A binder for this response regulator from Mucispirillum has to cover a mostly helical surface where exposed hydrophobic side chains lie among acidic ones, next to a loop with open backbone groups. The chemical problem is to bury the nonpolar part while still giving the nearby charges and carbonyls suitable partners. All structures and changes in binding described here came from computation, and none was checked by measurement.

Target sequence: MEAKKILVITNDDDVFAKLHFEFDANKYMLQRVSNPLLSVEVLNNNDYYAVVADLSMKEIYMVDMLNNIGFIHTNMPVVLLSSNITADDILLTYEFGFLEILPKDYKKGEVRKLIEEAVVNK

Starting minibinder, 84 residues: MSEEERRRRRRRRRRFIARLSSGGSDRLFRRLFEHFKGNPDEVEDFVERIEKRFKDDDDEADDLIFNFFKKLVKLIIEEAKDDD

In silico complex, binder last:
């Protein structure tokens, strides 16, 4: 009966809807946050199975939020999404210890598969 | 450069080195290599940014990071020659 909580940090309704379709509601509970500062607070007060963070949000505290996640939540899978992935974005993903960075038009199921595989392989 | 920014840079660098040492280097290498195959024009600018980012530090950790990127660049250049 334990739904696995996924935190989704995005202000894009299509991103959230796509992820919601991808994760089985009988197994997962998706929670959306669209503010990087609130994301830090929510992560400090709750346990999440994984995080999906949308870099296309042009919020002033996005880098600080990502650094906080990577520093404090070292065993929690994190997947980044972006509308324009650069080599610098890939490097930052690895520097923070995140699983992967994918385009926002990623193939349905790819995010769920990455997260599930990361948990099994730990 | 602010003191806070220098502290963040040192922390990121230490975490990156730890991940490279724990076996993450092959995954990062393959991911960047795949990216540059699809985006070859990014290579020179990326290398210049990496060289600038790590050139100012005088410790052994920077040598490890720099050598990783030198190897990556060498292999990307060799792949470009083989496509001719």
């Amino acid at each position: 009966m334990e739904a696995k909580k996924i935190l989704v940090i995005t202000n894009d309704d299509d991103v959230f809807a796509k992820l919601h379709f991808e994760f089985d509601a009988n197994k997962y509970m998706l929670q959306r946050v669209s503010n990087p500062l609130l994301s830090v607070e929510v992560l400090n007060n709750n346990d999440y199975y994984a995080v999906v963070a949308d870099l296309s949000m042009k919020e002033i505290y996005m880098v600080d939020m990502l650094n906080n996640i990577g520093f404090i939540h070292t065993n929690m899978p994190v997947v980044l999404l972006s509308s324009n992935i650069t080599a610098d974005d890939i490097l930052l993903t690895y520097e923070f210890g995140f699983l992967e960075i994918l385009p926002k038009d990623y193939k349905k199921g790819e995010v769920r598969k990455l997260i599930e595989e990361a948990v099994v392989n730990k | 450069m602010s003191e806070e920014e220098r502290r963040r840079r040192r922390r990121r660098r230490r975490r990156f080195i730890a991940r490279l040492s724990s076996g993450g280097s092959d995954r990062l290498f393959r991911r960047l290599f795949e990216h540059f195959k699809g985006n070859p024009d990014e290579v020179e600018d990326f290398v210049e940014r990496i060289e600038k980012r790590f050139k100012d530090d005088d410790d052994e950790a920077d040598d490890l990071i720099f050598n990783f990127f030198k190897k990556l660049v060498k292999l990307i250049i060799e792949e470009a020659k083989d496509d001719d």

In the starting model, the binder's arginine-rich first helix lay by target Phe71, Glu95 and Phe96. Its second helix ran across target Ala87, Ile90 and Tyr94, and its third reached target Asp88 and Leu91. Each variant was built on the incumbent, the best design up to that point, and compared with it. Residues belong to the binder unless marked as the target's.

## Variant 1: R27K/L28K

Arg27, in helix 2, hydrogen-bonded to the backbone of target Phe98 and Leu99, while Leu28 rested against target Tyr94. With lysine at both positions, predicted binding was greatly reduced. The variant could not be placed reliably on the target. Forcing a charge into the leucine's hydrophobic setting was a plausible cause, although the pair did not separate the two effects.

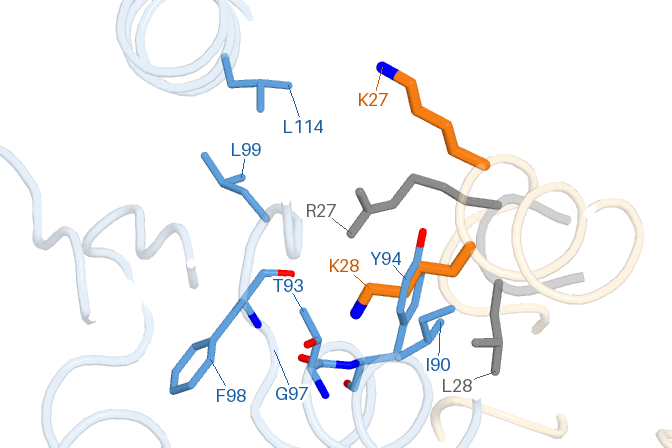
R27K/L28K laid onto the earlier pose near target Tyr94, Phe98 and Leu99, with old side chains gray, new ones orange and target residues blue. Only one of the repeated predictions is pictured each time, with dashes for its possible hydrogen bonds; the text goes by what most predictions agree on, which may be fewer bonds.

## Variant 2: R27Y/R31S

Arg27 was replaced again, this time with Arg31, which touched target Ile90, formed a salt bridge with target Glu100 and bonded to the backbone of target Ile101. The modelled interaction became much weaker, and no dependable pose emerged. Tyrosine and serine carry no positive charge, and serine is short, so helix 2 probably lost its polar hold on the target's loop and strand.

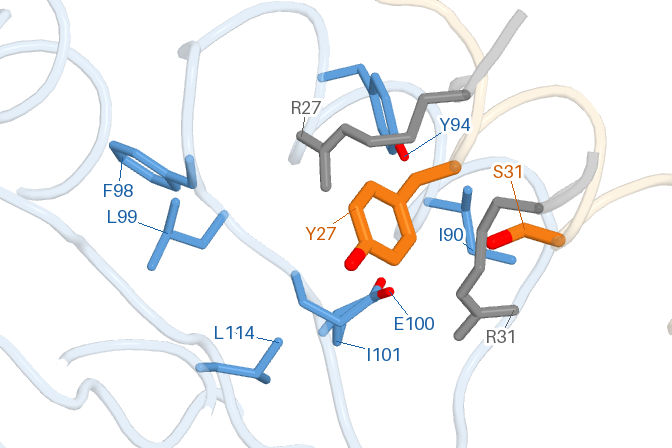
R27Y/R31S laid onto the earlier pose beside target Ile90, Leu99, Glu100 and Ile101.

## Variant 3: G24R/R27K

Gly24, in helix 2, only grazed target Tyr94, and Arg27 still bonded to the target's loop backbone. The modelled interface improved, making this the incumbent. Arg24 formed a backbone hydrogen bond with target Tyr94, Lys27 kept the bond to target Leu99, and Leu28 and Ile50 both reached target Leu91. Replacing a flexible glycine may have steadied the helix. Since Lys27 was tolerated here, L28K became the likelier culprit in variant 1.

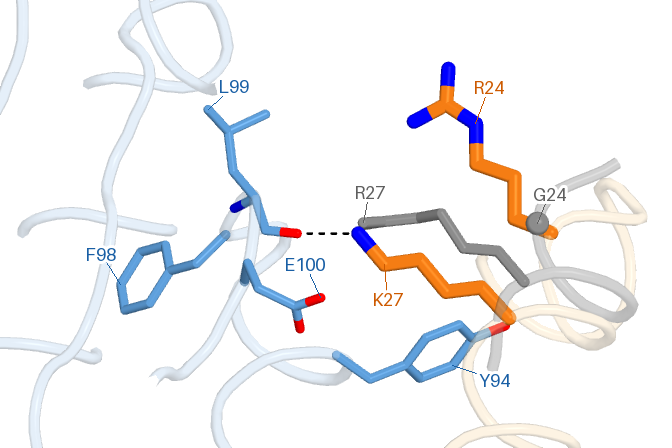
G24R/R27K near target Tyr94, Phe98, Leu99 and Glu100.

## Variant 4: R19Y/L28K

Arg19, in helix 1, lay against target Tyr94 and Glu95 and bonded to their backbone. Leu28 now covered target Leu91 as well as Tyr94. These substitutions were expected to hurt badly, and the model gave no trustworthy arrangement of the two chains. Tyr19 could have contributed, but a second collapse with Lys28 suggested that this hydrophobic patch does not accept a charge.

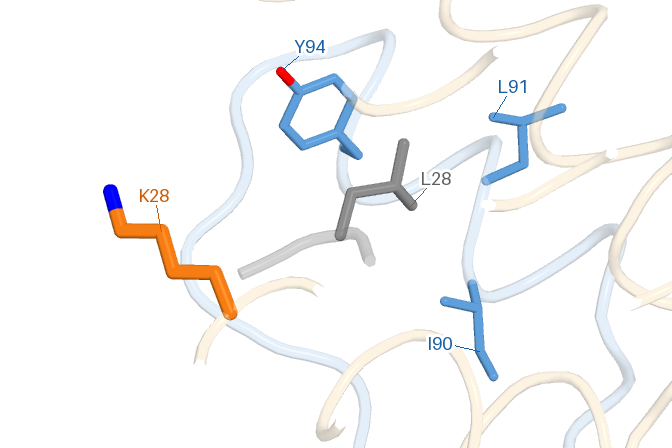
L28K laid onto the earlier pose against target Ile90, Leu91 and Tyr94.

## Variant 5: R15A/L32E

Arg15, in helix 1, hydrogen-bonded to target Asn67 and the backbone of target Glu95, and leaned on target Phe96. Leu32, in helix 2, sat on target Ala87 and Ile90. Predicted binding fell sharply, leaving the pose uncertain. Either substitution could have been responsible: alanine cannot reach the arginine's partners, and glutamate would bring a carboxylate onto a nonpolar surface.

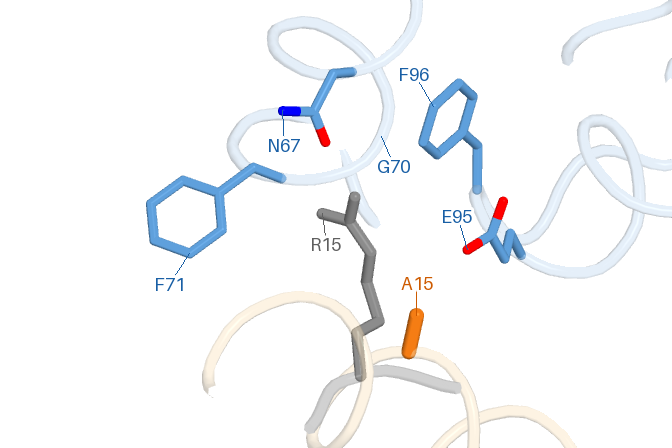
R15A laid onto the earlier pose near target Asn67, Phe71, Glu95 and Phe96.

## Variant 6: F36M/I50L

Phe36, in helix 2, contacted target Ala87, and Ile50, in helix 3, contacted target Leu91. The modelled interaction got weaker. Both Met36 and Leu50 made only glancing contact with those partners, and Arg19 lost some of its hold on target Tyr94. Hydrophobic character was preserved, so side-chain shape probably mattered at one or both positions.

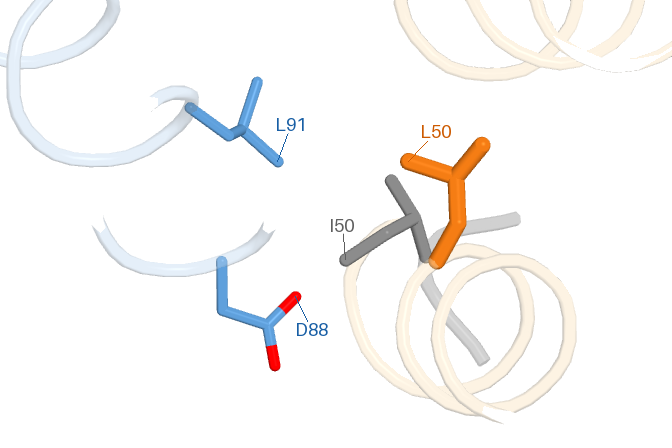
I50L beside target Asp88 and Leu91.

## Variant 7: R19K/F54L

Arg19 lay along target Tyr94 and Glu95, and Phe54, in helix 3, also touched that glutamate. The modelled interface deteriorated. Lys19 still bonded to the backbone of both target residues but no longer lay against them, and Leu54 had no lasting contact. Ile50 also left target Leu91. Keeping the charge and hydrogen bonds apparently did not make up for the lost packing.

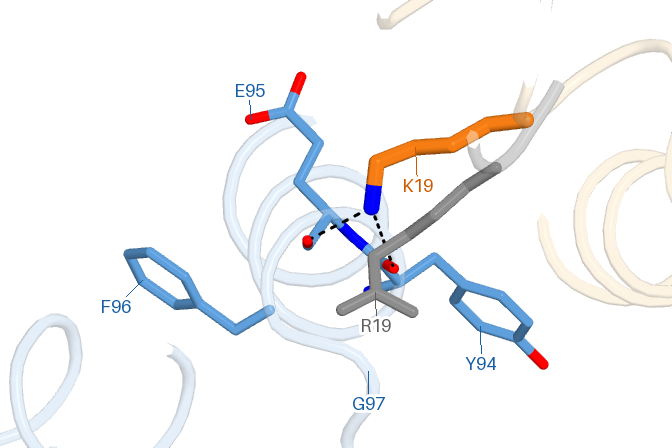
R19K near target Tyr94, Glu95 and Phe96.

## Variant 8: R12W/R19Y

Arg12, in helix 1, formed a salt bridge with target Glu95, close to Arg19's contacts with target Tyr94 and Glu95. Predicted binding was reduced with the two aromatics. Trp12 touched and hydrogen-bonded to the glutamate, while Tyr19 met target Tyr94 without the former backbone bonds. A neutral indole may have been a poor replacement for the charge pair, though Tyr19 could have shared the blame.

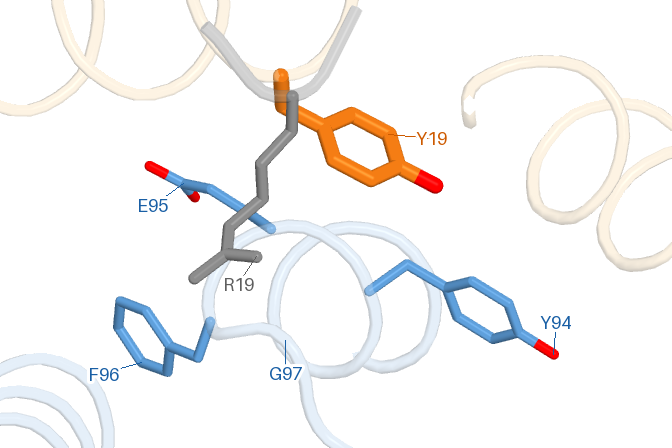
R19Y near target Tyr94, Glu95 and Phe96.

## Variant 9: R7E/R19L

Arg7, in helix 1, had no regular target partner, whereas Arg19 both touched and bonded to target Tyr94 and Glu95. The modelled interaction became much stronger, and this variant took over as incumbent. Glu7 stayed clear of the target. Leu19 gave up the hydrogen bonds and simply rested on target Tyr94, which Lys27 now touched too.

A compact aliphatic side chain may suit that ring, and Glu7 may have eased repulsion within the arginine-rich helix. Neither substitution was tested alone, so the credit belonged to the pair.

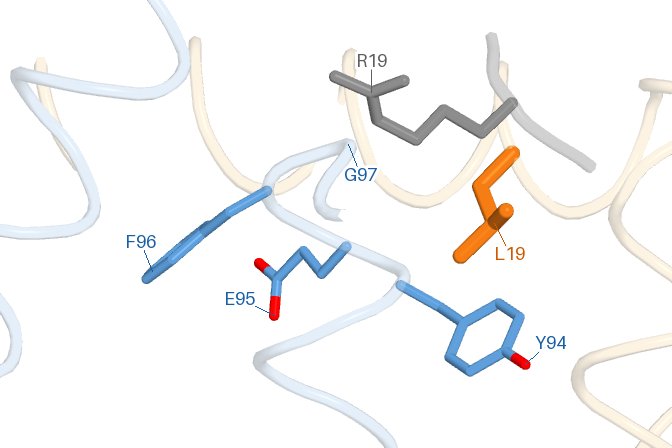
R19L near target Tyr94, Glu95 and Phe96.

## Variant 10: R12F/L19M

Arg12 was paired with target Glu95, and Leu19 lay on target Tyr94. This combination was expected to hurt. Phe12 contacted target Phe71 and Phe96 instead of the glutamate, and Met19 merely brushed the tyrosine. The new aromatic contacts seemed not to repay the lost salt bridge and looser fit.

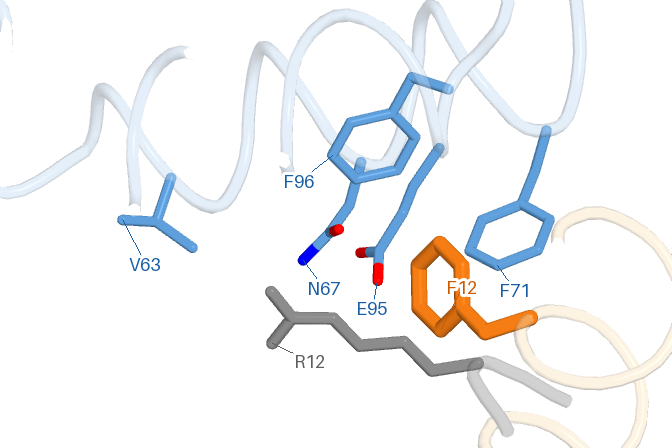
R12F among target Asn67, Phe71, Glu95 and Phe96.

## Variant 11: R11K/L32Y

Arg11, in helix 1, skimmed target Phe71, while Leu32 covered target Ala87 and Ile90. The modelled interface deteriorated markedly. Lys11 lost touch with the target. Tyr32 kept the leucine's partners and added a bond to the backbone of target Ala87, but Leu28 came off target Leu91. Burying a hydroxyl may have been costly, although the contacts did not explain so large a drop.

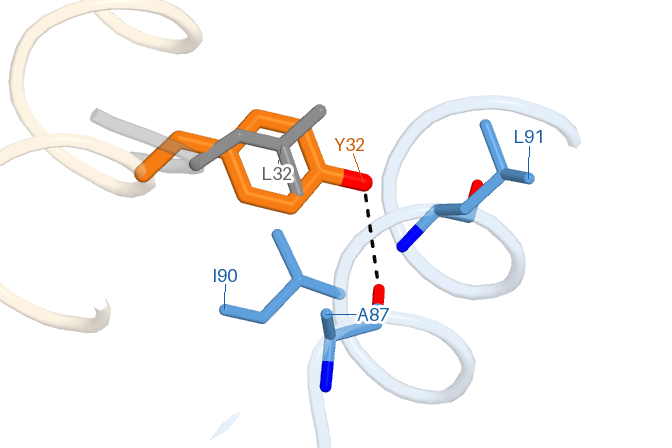
L32Y against target Ala87, Ile90 and Leu91.

## Variant 12: R11A/L19W

Arg11 had only its light contact with target Tyr94's neighbouring helix, at target Phe71, and Leu19 sat on target Tyr94 itself. Predicted binding was greatly reduced. Ala11 touched the phenylalanine and Trp19 the tyrosine, but Arg24 lost its contact with target Tyr94 and its bond to the backbone of target Phe98. The bulky indole may have crowded Arg24 out, though an effect of Ala11 could not be excluded.

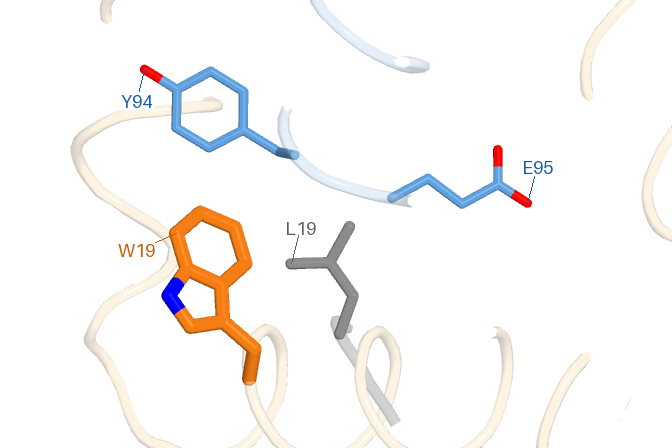
L19W beside target Tyr94 and Glu95.

## Variant 13: R31K/L32F

Arg31 touched target Ile90 and Tyr94, paired with target Glu100 and bonded to the backbone of target Ile101. Leu32 lay on target Ala87 and Ile90. Predicted binding was essentially unchanged, so the incumbent stayed. Lys31 preserved both polar interactions, and Phe32 extended to target Leu91 as Leu28 withdrew from it. This tolerance of phenylalanine suggested that ring size alone had not caused the loss in variant 11.

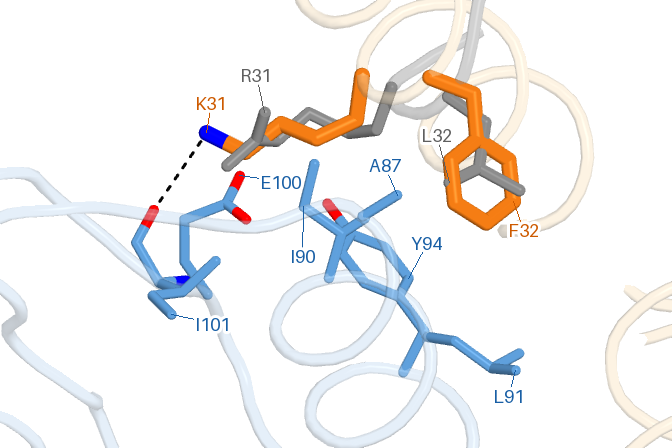
R31K/L32F near target Ala87, Ile90, Leu91, Glu100 and Ile101.

## Variant 14: R8E/R12N

Arg8, in helix 1, lay at the fringe of target Asp64 and Asn67, and Arg12 held its salt bridge to target Glu95. The modelled interaction weakened. Neither Glu8 nor Asn12 kept a stable target contact. Asparagine is short and neutral, so the missing salt bridge was again a likely cause, perhaps compounded by placing Glu8 near the target's aspartate.

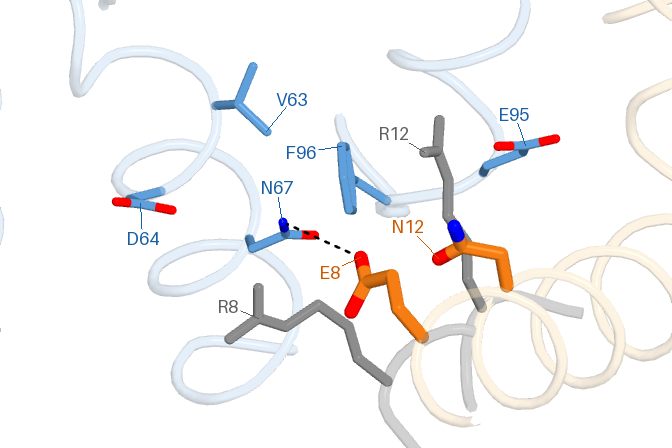
R8E/R12N near target Asp64, Asn67 and Glu95.

## Variant 15: G23D/H35Y

Gly23, in a loop, made no lasting target contact, while His35, in helix 2, lay over target Thr86, Ala87 and Ile90. Predicted binding improved, and the variant became the incumbent. Tyr35 kept the same partners, Asp23 stayed off the target, and Arg24 gained a bond to the backbone of target Leu99. The larger ring may have covered the patch better, or the aspartate may have steadied the start of helix 2.

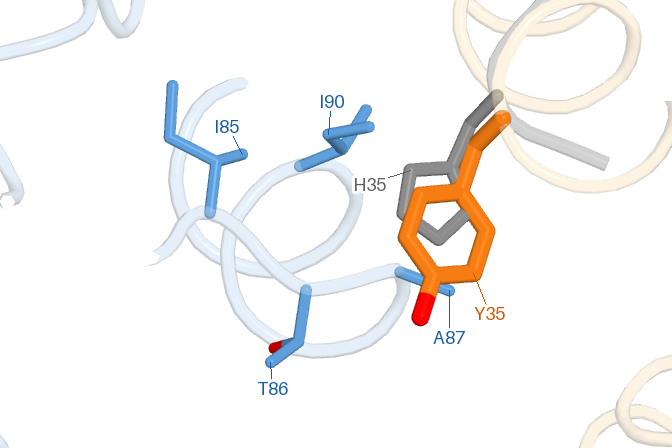
H35Y over target Ile85, Thr86, Ala87 and Ile90.

## Variant 16: Y35F/F36L

Tyr35 covered target Thr86, Ala87 and Ile90, with Phe36 also against that alanine. The modelled interface deteriorated. Phe35 retained the tyrosine's partners and added target Ile85, but Leu36 scarcely reached the alanine and Ile50 left target Leu91. Together with variant 6, this suggested a need for the ring at position 36, though losing the Tyr35 hydroxyl may also have mattered.

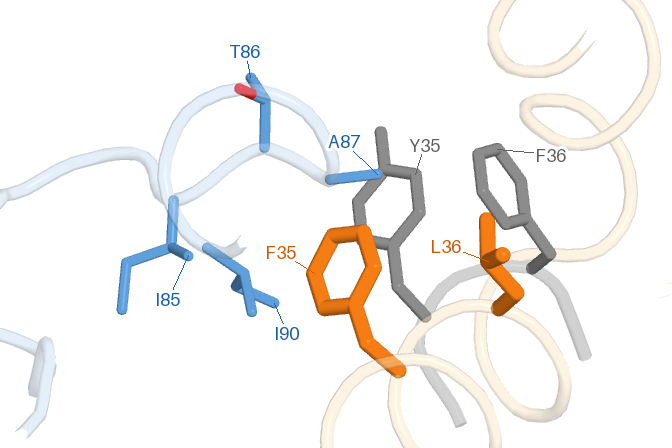
Y35F/F36L near target Ile85, Thr86, Ala87 and Ile90.

## Variant 17: K27R/R53K

Lys27 lay against target Tyr94 and formed a salt bridge with target Glu100, while Arg53, in helix 3, just reached target Asp88. The modelled interaction stayed about the same, and the incumbent was kept. Arg27 maintained the salt bridge and added a hydrogen bond to the tyrosine, whereas Lys53 had no consistent contact. Either long cation appeared adequate at position 27.

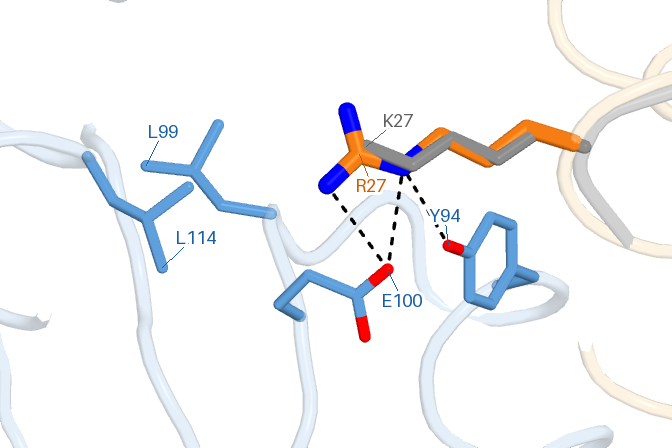
K27R beside target Tyr94, Leu99 and Glu100.

## Variant 18: R15Y/F16W

Arg15 bonded to target Asn67 and lay against target Phe71 and Phe96. Next to it in helix 1, Phe16 touched target Leu91. The pair was expected to hurt severely. Tyr15 made only faint contacts, without the bond to the asparagine. Trp16 kept target Leu91 and bonded to target Glu95, but Phe46 left target Asp88 and Ile50 left target Leu91. Losing the arginine's reach, crowding helix 3 with the indole, or both could have explained the drop.

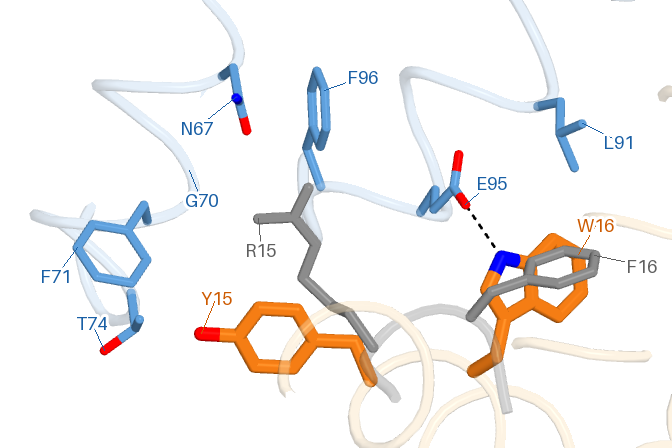
R15Y/F16W near target Asn67, Phe71, Leu91, Glu95 and Phe96.

## The final design and the site's preferences

Variant 15 was the best overall, carrying R7E/R19L/G23D/G24R/R27K/H35Y. Its interface was modelled with confidence, and its predicted binding was far stronger than that of the starting design.

Final sequence: MSEEERERRRRRRRRFIALLSSDRSDKLFRRLFEYFKGNPDEVEDFVERIEKRFKDDDDEADDLIFNFFKKLVKLIIEEAKDDD

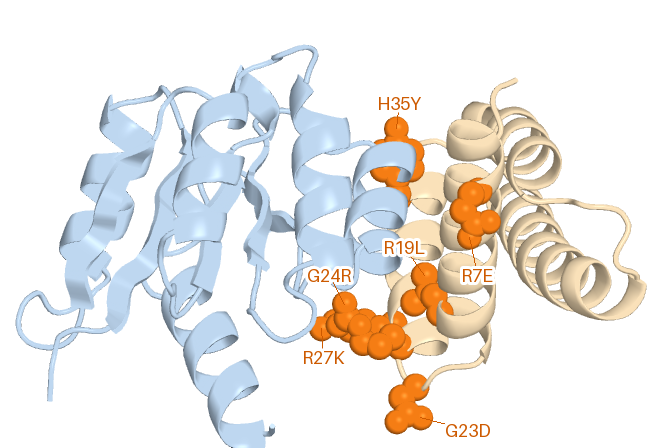
The final complex, with the target pale blue, the binder pale orange and side chains that differ from the start shown as orange spheres.

Because substitutions came in pairs, preferences at single positions remained inferences. The predictions favored a well-fitted hydrophobic center over target Ala87, Ile90, Leu91 and Tyr94. That meant leucine at binder positions 19 and 28, leucine or phenylalanine at 32, aromatic rings at Tyr35 and Phe36, and Phe16, Phe46 and Ile50 around target Leu91.

Around that center, they favored long cationic side chains: Arg12 for target Glu95, Arg15 for target Asn67 and the nearby phenylalanines, Arg24 for the backbone of target Phe98 and Leu99, and lysine or arginine at 27 and 31 for target Glu100. Acidic residues were accommodated at 7 and 23, which made no target contact.

The predictions argued against charges at 28 or 32, tyrosine at 32, large aromatics at 19, nonaromatic replacements at 36, and removal of the positive charge at 12, 15, 27 or 31. They also gave little reason to chase an extra hydrogen bond when it came at the expense of neighboring hydrophobic packing.